# Mutating a nanobody against a Roseomonas phage tail assembly chaperone

The target is the phage tail assembly chaperone protein (E, or 41 or 14) from Roseomonas, possibly just one domain of it.

Target sequence: MHDDDAILDVDVIEEIPPKRINFPAIEFAGKKYDRLVLRSPTAQALDEAEAKSVQSTSIAGAVHLIHRVSGLPLGVCLQLDPRVLHLAGAYFERFTPPAPKAGGDA

Starting nanobody, numbered sequentially rather than by an antibody scheme: QVQLVESGGGLVQAGGSLRLSCAASGSILTIYIGGWYRQAPGKQRELVATILSDGSTYYADSVKGRFTISRDNAKNTVYLQMNSLKPEDTAVYYCRHLIEYRRSLGYYWGQGTQVTVSS

Predicted complex (target, then binder):
């Protein structure tokens, strides 16, 4: 009997598609950037972003995570519109279980 | 309302130095990302340097090692120390900051200050 045959309660994690965010062109290092593509972050990328958020701000954490998962140069990520940062944050929240409400949530 | 005022530009010989200042005026505000940009005649505006609230920095390759960005949070002022200036650094320099003011997050621009480097 295979171990698979004995398993009766199975959770399946569906792949979350990549997200593209378009924005007005940002000039950097002689190139124009007008979009980014976000993919599923690794646990390491999330840990790095959390460490950056603790050391600096949640915005610094978000910029780091976008840089790590989109491949955009850091100089471009540092110029992103706050609305791009918010859209990216919403995408990344799909990879984090919702926390129980404990108060102090804004 | 938030206003950014640049100062410190001018005419300087190649190899010289200038220090730009960008003071943010207004009620209580937080500068999340401080930045300096430049635009030379006939060219597109480019990012020169960035500083975050924890003091970490980013520099364009063309200025790395010659320019230093810094901030004084008590004065809401961001500085750009420009050393070893070259004629190719001639441009209008703009500060641009990502600022939170009255719970609203947005970018603000200064009016620009001319830097001219003669050979």
């Amino acid at each position: 009997m295979h171990d698979d045959d004995a398993i009766l309660d199975v959770d399946v994690i569906e792949e979350i598609p990549p997200k593209r965010i378009n924005f007005p062109a940002i000039e950097f290092a002689g190139k124009k950037y007008d979009r980014l593509v976000l993919r599923s972050p690794t646990a390491q990328a999330l840990d790095e972003a959390e460490a950056k958020s603790v050391q600096s701000t949640s915005i610094a954490g978000a910029v780091h995570l976008i840089h790590r998962v989109s491949g955009l140069p850091l100089g471009v990520c540092l110029q992103l519109d706050p609305r791009v940062l918010h859209l990216a944050g919403a995408y990344f929240e799909r990879f984090t279980p919702p926390a129980p409400k404990a108060g102090g949530d804004a | 309302q938030v206003q950014l005022v640049e100062s410190g530009g001018g005419l300087v010989q190649a190899g010289g130095s200038l220090r730009l200042s960008c003071a943010a005026s207004g009620s209580i505000l937080t500068i999340y990302i401080g930045g300096w940009y430049r635009q030379a005649p006939g060219k597109q505006r480019e990012l020169v340097a960035t500083i975050l609230s924890d003091g970490s920095t980013y520099y364009a390759d063309s200025v790395k090692g010659r320019f230093t960005i810094s901030r004084d949070n008590a004065k809401n002022t961001v500085y750009l120390q420009m050393n070893s200036l070259k004629p190719e650094d001639t441009a209008v320099y703009y500060c641009r900051h990502l600022i939170e003011y009255r719970r609203s997050l947005g970018y603000y621009w200064g009016q620009g200050t001319q830097v001219t480097v003669s050979s």

All structures and binding changes described here are computational predictions, not experimental observations.

## 1. Y32→E + I33→W

The first candidate puts Y32→E + I33→W into CDR1 and is predicted to bind far worse than the starting nanobody. Originally, binder Y32 rests against target T57 and I59, while binder I33 only grazes target I59 and L78. The mutant cannot be placed reliably on the target. A charge beside a hydrophobic patch could be the trouble, as could an oversized tryptophan. The starting design remains the template, the best design so far and the base for the next candidate.

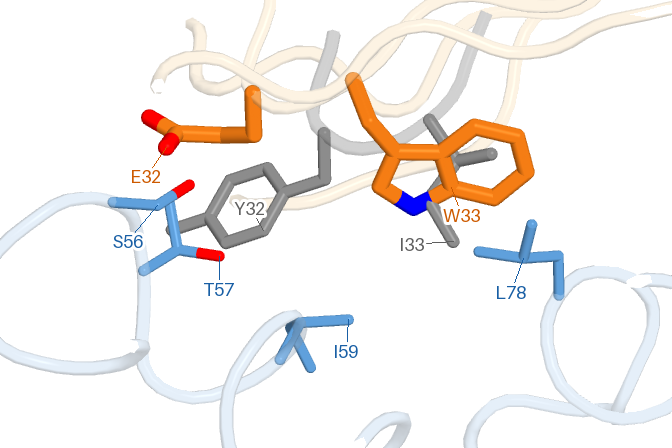
Y32→E and I33→W near target S56, T57, I59 and L78, with old side chains gray, new ones orange and target residues blue. Each close-up shows one of several predicted models, with close polar atoms joined by dashes; some don't hold up in repeat predictions, and the text doesn't count them.

## 2. Y32→H + Y58→F

With Y32→H + Y58→F, predicted binding is greatly improved. Binder H32 keeps the tyrosine's contacts with target T57 and I59. In CDR2, F58 still lies against target F28, G75 and L78 and now reaches L74 too, while binder I33 settles onto target L78.

Dropping the hydroxyl at position 58 plausibly suits this nonpolar surface, although the smaller ring at 32 may also matter. Both mutations go into the new template.

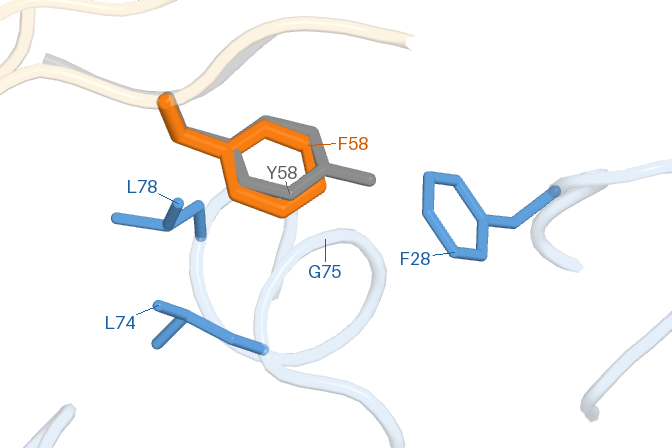
Y58→F beside target F28, L74, G75 and L78.

## 3. S56→D + L105→N

The candidate carrying S56→D + L105→N is a better predicted binder. The binder's S56, in CDR2, hardly reaches target K52, whereas aspartate forms a salt bridge with it. In CDR3, N105 keeps the leucine's contact with target P82 but gives up target I59. The new charge pair looks like the more probable source of the gain, though this candidate cannot separate the two changes. Both are carried forward.

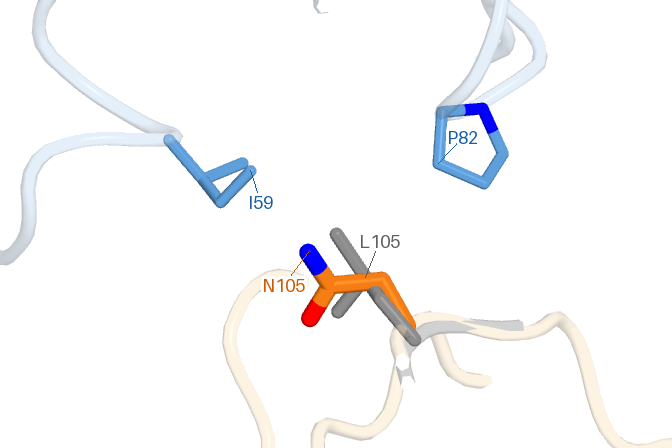
L105→N with target I59 and P82.

## 4. T50→F + F58→L

Predicted binding is essentially unchanged by T50→F + F58→L. Binder T50 only brushes target L78, and phenylalanine there packs against both L78 and Q79. Meanwhile, binder L58 holds on to target F28, L74 and L78 but loses G75. Framework L47 trades target Q79 for F28, and binder I33 leaves target I59. The gains and losses may simply cancel, and the template stays as it is.

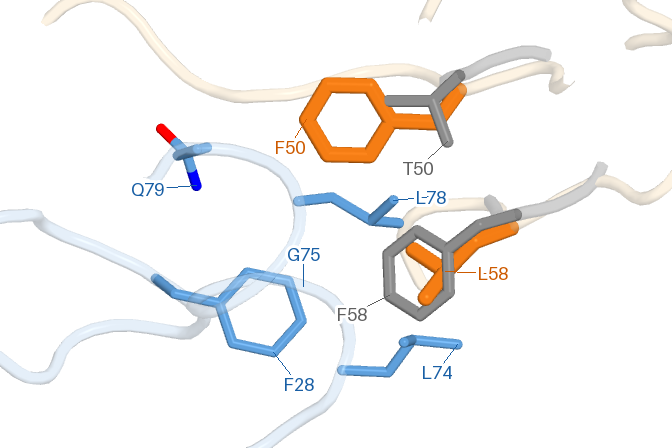
T50→F and F58→L against target F28, L74, G75, L78 and Q79.

## 5. L98→F + N105→H

The CDR3 pair L98→F + N105→H ranks about the same as the template. Both original residues touch target P82. The ring at binder position 98 extends this to target I59 and L85, while binder H105 shifts from P82 to I59. Reaching more hydrophobic residues brings no net predicted benefit here, so neither mutation is kept.

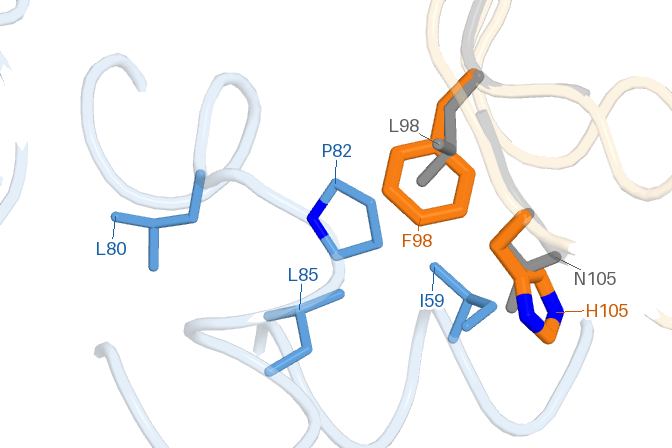
L98→F and N105→H among target I59, L80, P82 and L85.

## 6. L98→P

On its own, L98→P is predicted to diminish binding sharply. The binder's leucine sits against target P82, and with proline there is no dependable model of the complex. Proline removes a backbone NH and restricts the chain's geometry, so it may distort the base of CDR3 as well as removing the leucine's packing. The template keeps L98.

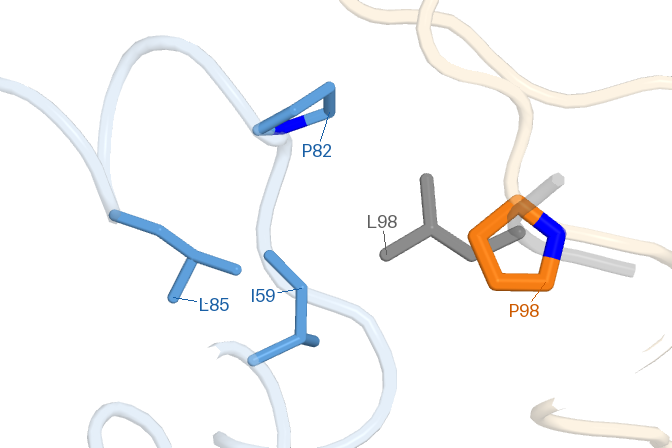
L98→P laid onto the template's pose, with target I59, P82 and L85.

## 7. H32→Y + F58→Y

Restoring the original tyrosines with H32→Y + F58→Y gives a much poorer predicted binder. In the template, H32 hydrogen-bonds to target T57 and packs against T57 and I59, while binder F58 covers target F28, L74, G75 and L78. The revertant has no trustworthy placement, so its contacts cannot be compared. The result agrees with candidate 2, again without showing which position matters more. H32 and F58 both stay.

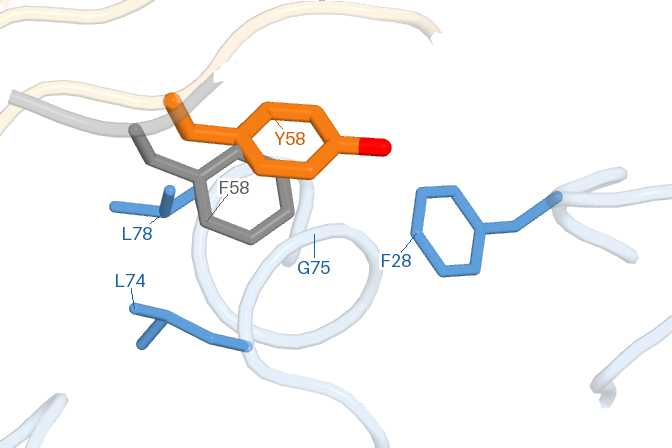
F58→Y next to target F28, L74, G75 and L78.

## 8. L52→N + D54→M

In CDR2, L52→N + D54→M ranks far worse. Binder D54 forms a salt bridge with target K52 and leans on target Q55 and S56. Binder L52 makes only glancing contact with target K52, S56, A60 and L78.

How the mutant would sit is uncertain. Methionine cannot replace the charge pair, and asparagine puts a polar group where leucine was, so either could contribute. Neither is adopted.

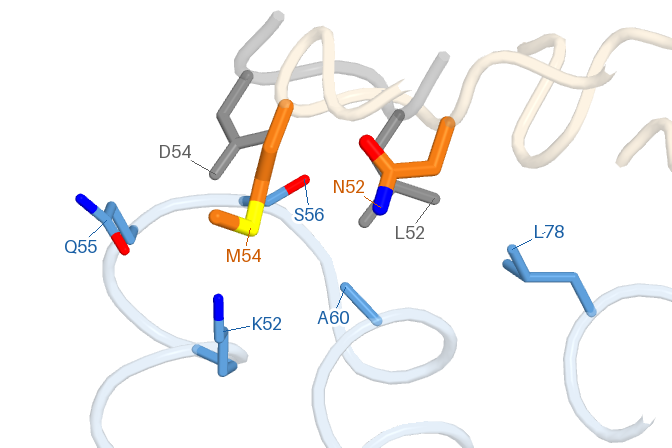
L52→N and D54→M with target K52, Q55, S56, A60 and L78.

## 9. I33→V

Predicted binding is strongly reduced by I33→V. In the template, I33 spans target I59 and L78, whereas the valine variant yields no convincing bound arrangement. Valine is just one carbon smaller, which suggests that the isoleucine's reach is needed to link these hydrophobic side chains. I33 is retained.

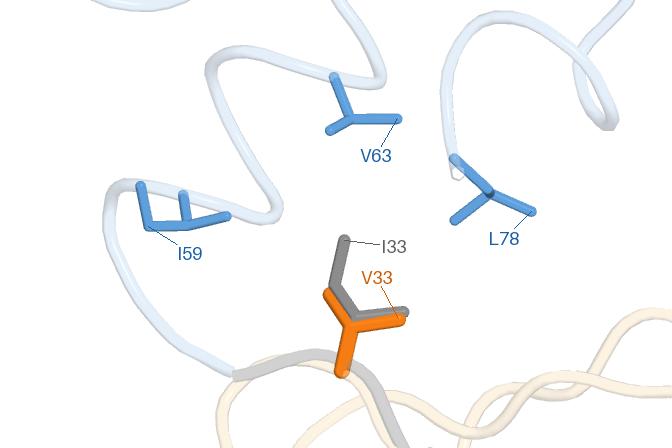
I33→V superimposed on the template's pose, near target I59, V63 and L78.

## 10. L98→W + Y107→I

The nanobody with L98→W + Y107→I is predicted to bind worse. Like the earlier phenylalanine, binder W98 reaches target I59 and L85 as well as P82. Binder Y107 hydrogen-bonds to the backbone of target Q79 and L80 and packs against L80 and P82, but isoleucine keeps only the P82 contact.

An aliphatic side chain cannot make those hydrogen bonds, which is a plausible cost, although the tryptophan's bulk cannot be ruled out. The template is unchanged.

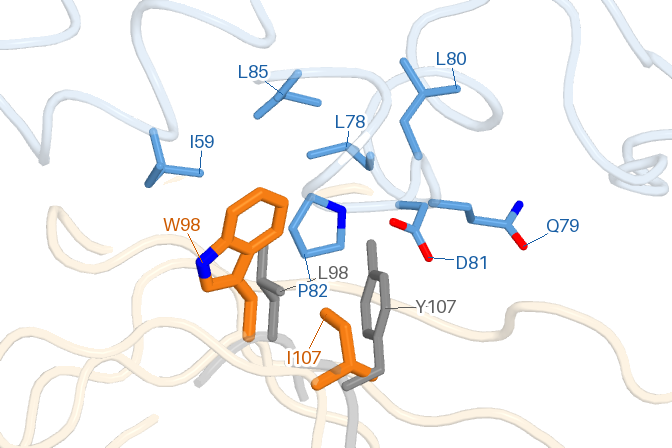
L98→W and Y107→I alongside target I59, L78 to P82, and L85.

## 11. T50→I + D54→T

Combining T50→I + D54→T makes a far poorer predicted binder. Binder I50 packs against target L78, which threonine only skims, but binder I33 loses its own contact there. At binder position 54, threonine still touches target S56 while giving up Q55 and the salt bridge to K52. As in candidate 8, a large drop accompanies removal of the aspartate, though again a second mutation clouds the cause. The pair is discarded.

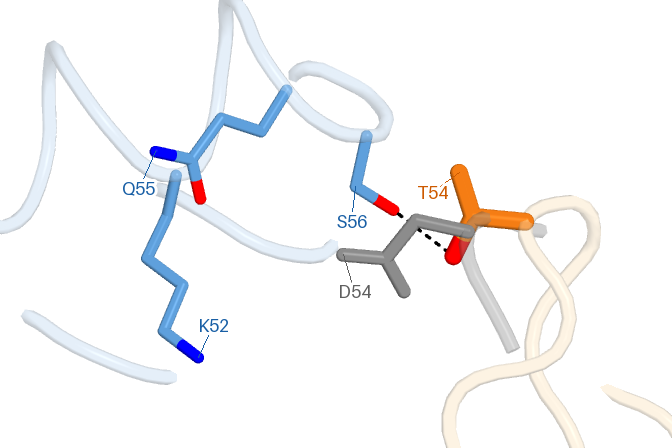
D54→T facing target K52, Q55 and S56.

## 12. S53→F

The single mutation S53→F is predicted to boost binding. Binder S53 hydrogen-bonds to target S56, and phenylalanine exchanges that bond for packing against target T57. Next door, binder D54 gains a backbone hydrogen bond with target S56. The loop thus appears to add nonpolar contact while still giving that serine a polar partner. This candidate becomes the template.

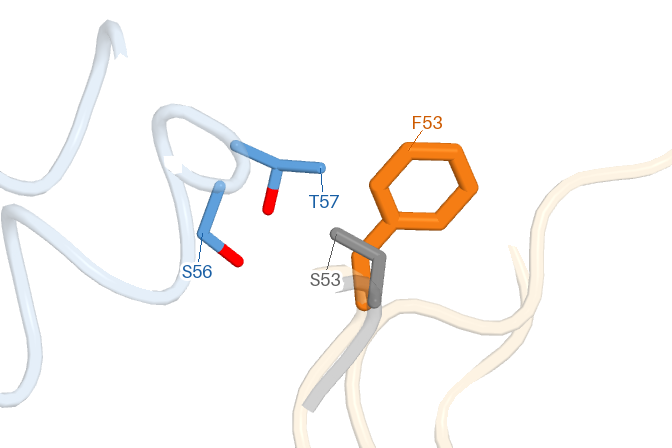
S53→F beside target S56 and T57.

## 13. L98→I

With L98→I, the design ranks far worse. Isoleucine still touches target P82, but the surroundings change. Framework Y37 loses its hydrogen bond to target Q79, binder I33 comes off target L78, and binder Y107 packs against target D81 in place of L80. Branching closer to the backbone may nudge these neighbors out of position, even though the side chain's size is the same. L98 stays.

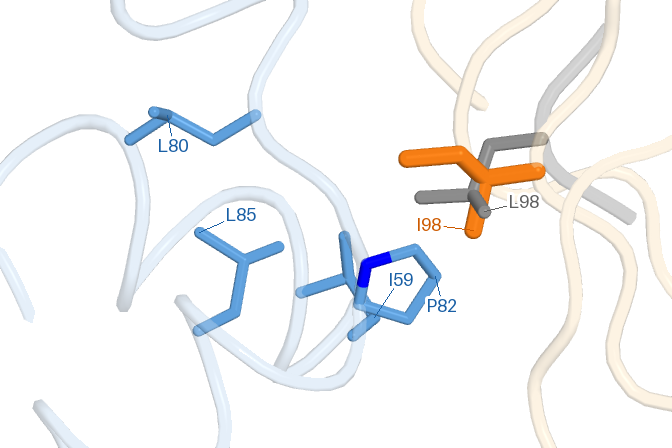
L98→I near target I59, L80, P82 and L85.

## 14. L52→Q + F58→V

Predicted binding is reduced for L52→Q + F58→V. Binder Q52 packs against target L78, and V58 keeps target F28, L74 and L78 but not G75. Binder F53 gains contact with target S56, and Y107 adds a hydrogen bond to the target's L78 backbone, yet binder I33 loses target I59.

The same G75 and I59 losses are tolerated in candidate 4, so they do not fully explain this result. Valine's smaller size or glutamine's polarity may be responsible. Neither is carried forward.

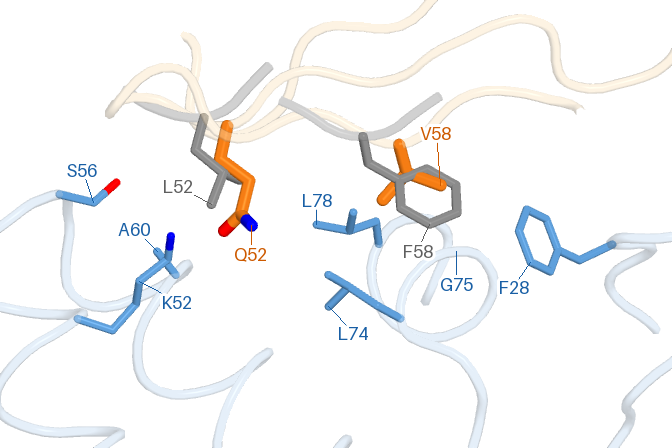
L52→Q and F58→V with target F28, K52, S56, A60, L74, G75 and L78.

## 15. L52→E + G106→P

Together, L52→E + G106→P are predicted to diminish binding severely. Binder E52 gains a salt bridge to target K52, a hydrogen bond to H64 and packing against L78, and binder F53 picks up target S56. However, proline loses the glycine's light touch on target P82, binder N105 leaves P82 as well, and binder I33 separates from target I59 and L78.

Proline may bend CDR3 away, or glutamate may be costly to bury. Whatever the cause, the new polar contacts do not compensate, and the template stands.

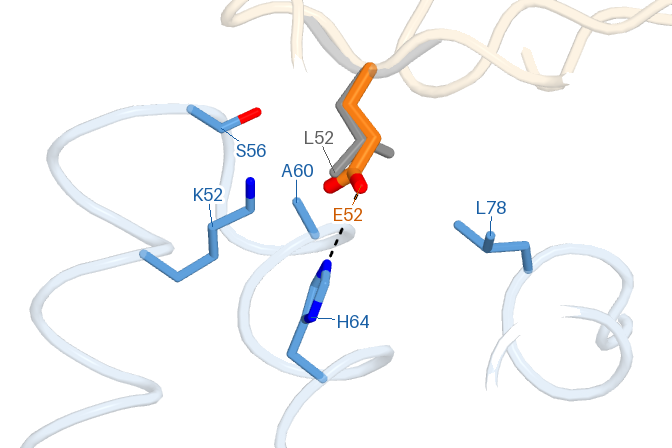
L52→E among target K52, S56, A60, H64 and L78.

## 16. F53→Y

F53→Y leaves predicted binding about where it was. Either ring on the binder rests against target T57, and the added hydroxyl finds no new partner. This suggests that ring packing is what counts here, with room to spare for a polar tip. The template keeps F53.

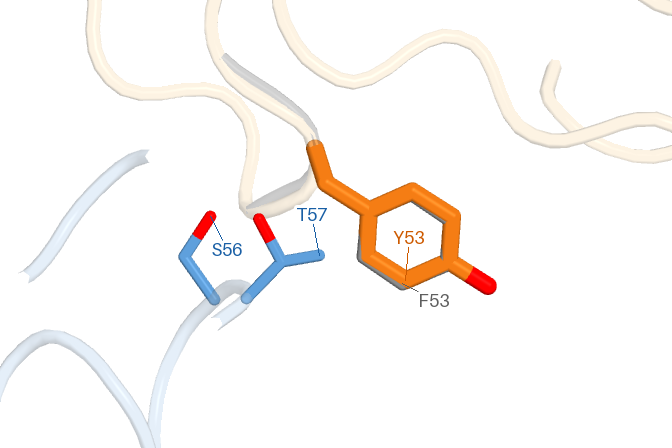
F53→Y next to target S56 and T57.

## 17. F53→Y + N105→L

The candidate with F53→Y + N105→L ranks roughly level with the template. Binder Y53 again lies against target T57, and L105 regains target I59 while keeping P82. Since F53→Y alone is neutral, leucine and asparagine seem interchangeable at 105. That points toward S56→D as the useful half of candidate 3, although the background now differs. The template does not change.

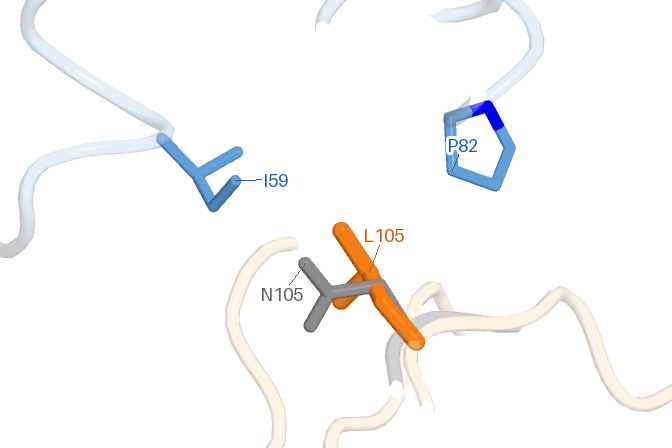
N105→L beside target I59 and P82.

## 18. L52→F + D54→E

With L52→F + D54→E, the nanobody is predicted to bind much worse. In the template, D54 has a salt bridge to target K52, a hydrogen bond to Q55 and a backbone hydrogen bond with S56, while binder L52 only skirts the target. No reliable complex emerges for the mutant. Glutamate keeps the charge but may be too long for this network, and phenylalanine may crowd the interface. Neither mutation is kept.

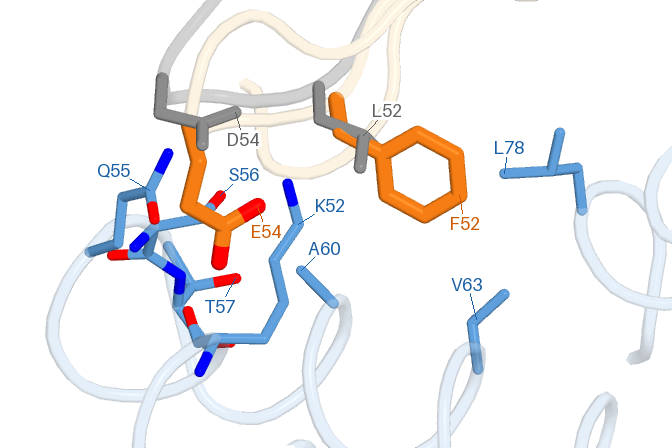
L52→F and D54→E laid onto the template's pose, with target K52, Q55, S56, T57, A60, V63 and L78.

## The resulting design

The best design overall is candidate 12, which carries Y32→H + S53→F + S56→D + Y58→F + L105→N. It ranks far better than the starting nanobody, and its interface is modelled with confidence.

Final sequence: QVQLVESGGGLVQAGGSLRLSCAASGSILTIHIGGWYRQAPGKQRELVATILFDGDTFYADSVKGRFTISRDNAKNTVYLQMNSLKPEDTAVYYCRHLIEYRRSNGYYWGQGTQVTVSS

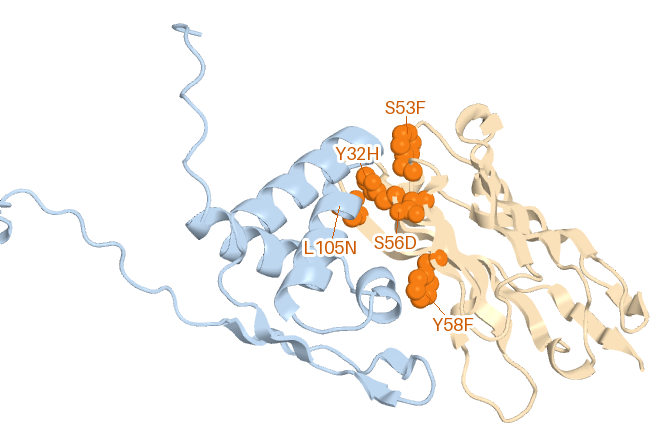
The whole final complex, with the target pale blue, the binder pale orange and side chains that differ from the start as orange spheres.

## What this target wants from a binder

The predictions favor closely fitted nonpolar side chains over the target's hydrophobic surface. Binder F58 covers target F28, L74, G75 and L78, binder I33 links target I59 and L78, and binder L98 meets target P82. Shape matters, since I33→V, L98→I and L98→P each greatly reduce predicted binding. Phenylalanine at 98 and leucine at 58 are tolerated in the pairs tried, without a gain.

Around target K52 to T57, the predictions favor acids and rings. Binder D54 and D56 both pair with target K52, while binder H32 and an aromatic residue at 53, either phenylalanine or tyrosine, engage target T57. Elsewhere, tyrosines provide the polar anchors: binder Y37 hydrogen-bonds to target Q79, and binder Y107 to the backbone of target Q79 and L80. Binder position 105 appears permissive.

Every candidate that replaces binder L52, D54, G106 or Y107 ranks worse, although always alongside another mutation, so the case for keeping each is indirect. Overall, the predictions argue against proline at the CDR3 positions tried, against losing the aspartate at 54, and against adding contacts at the expense of the binder's I33 packing on target L78.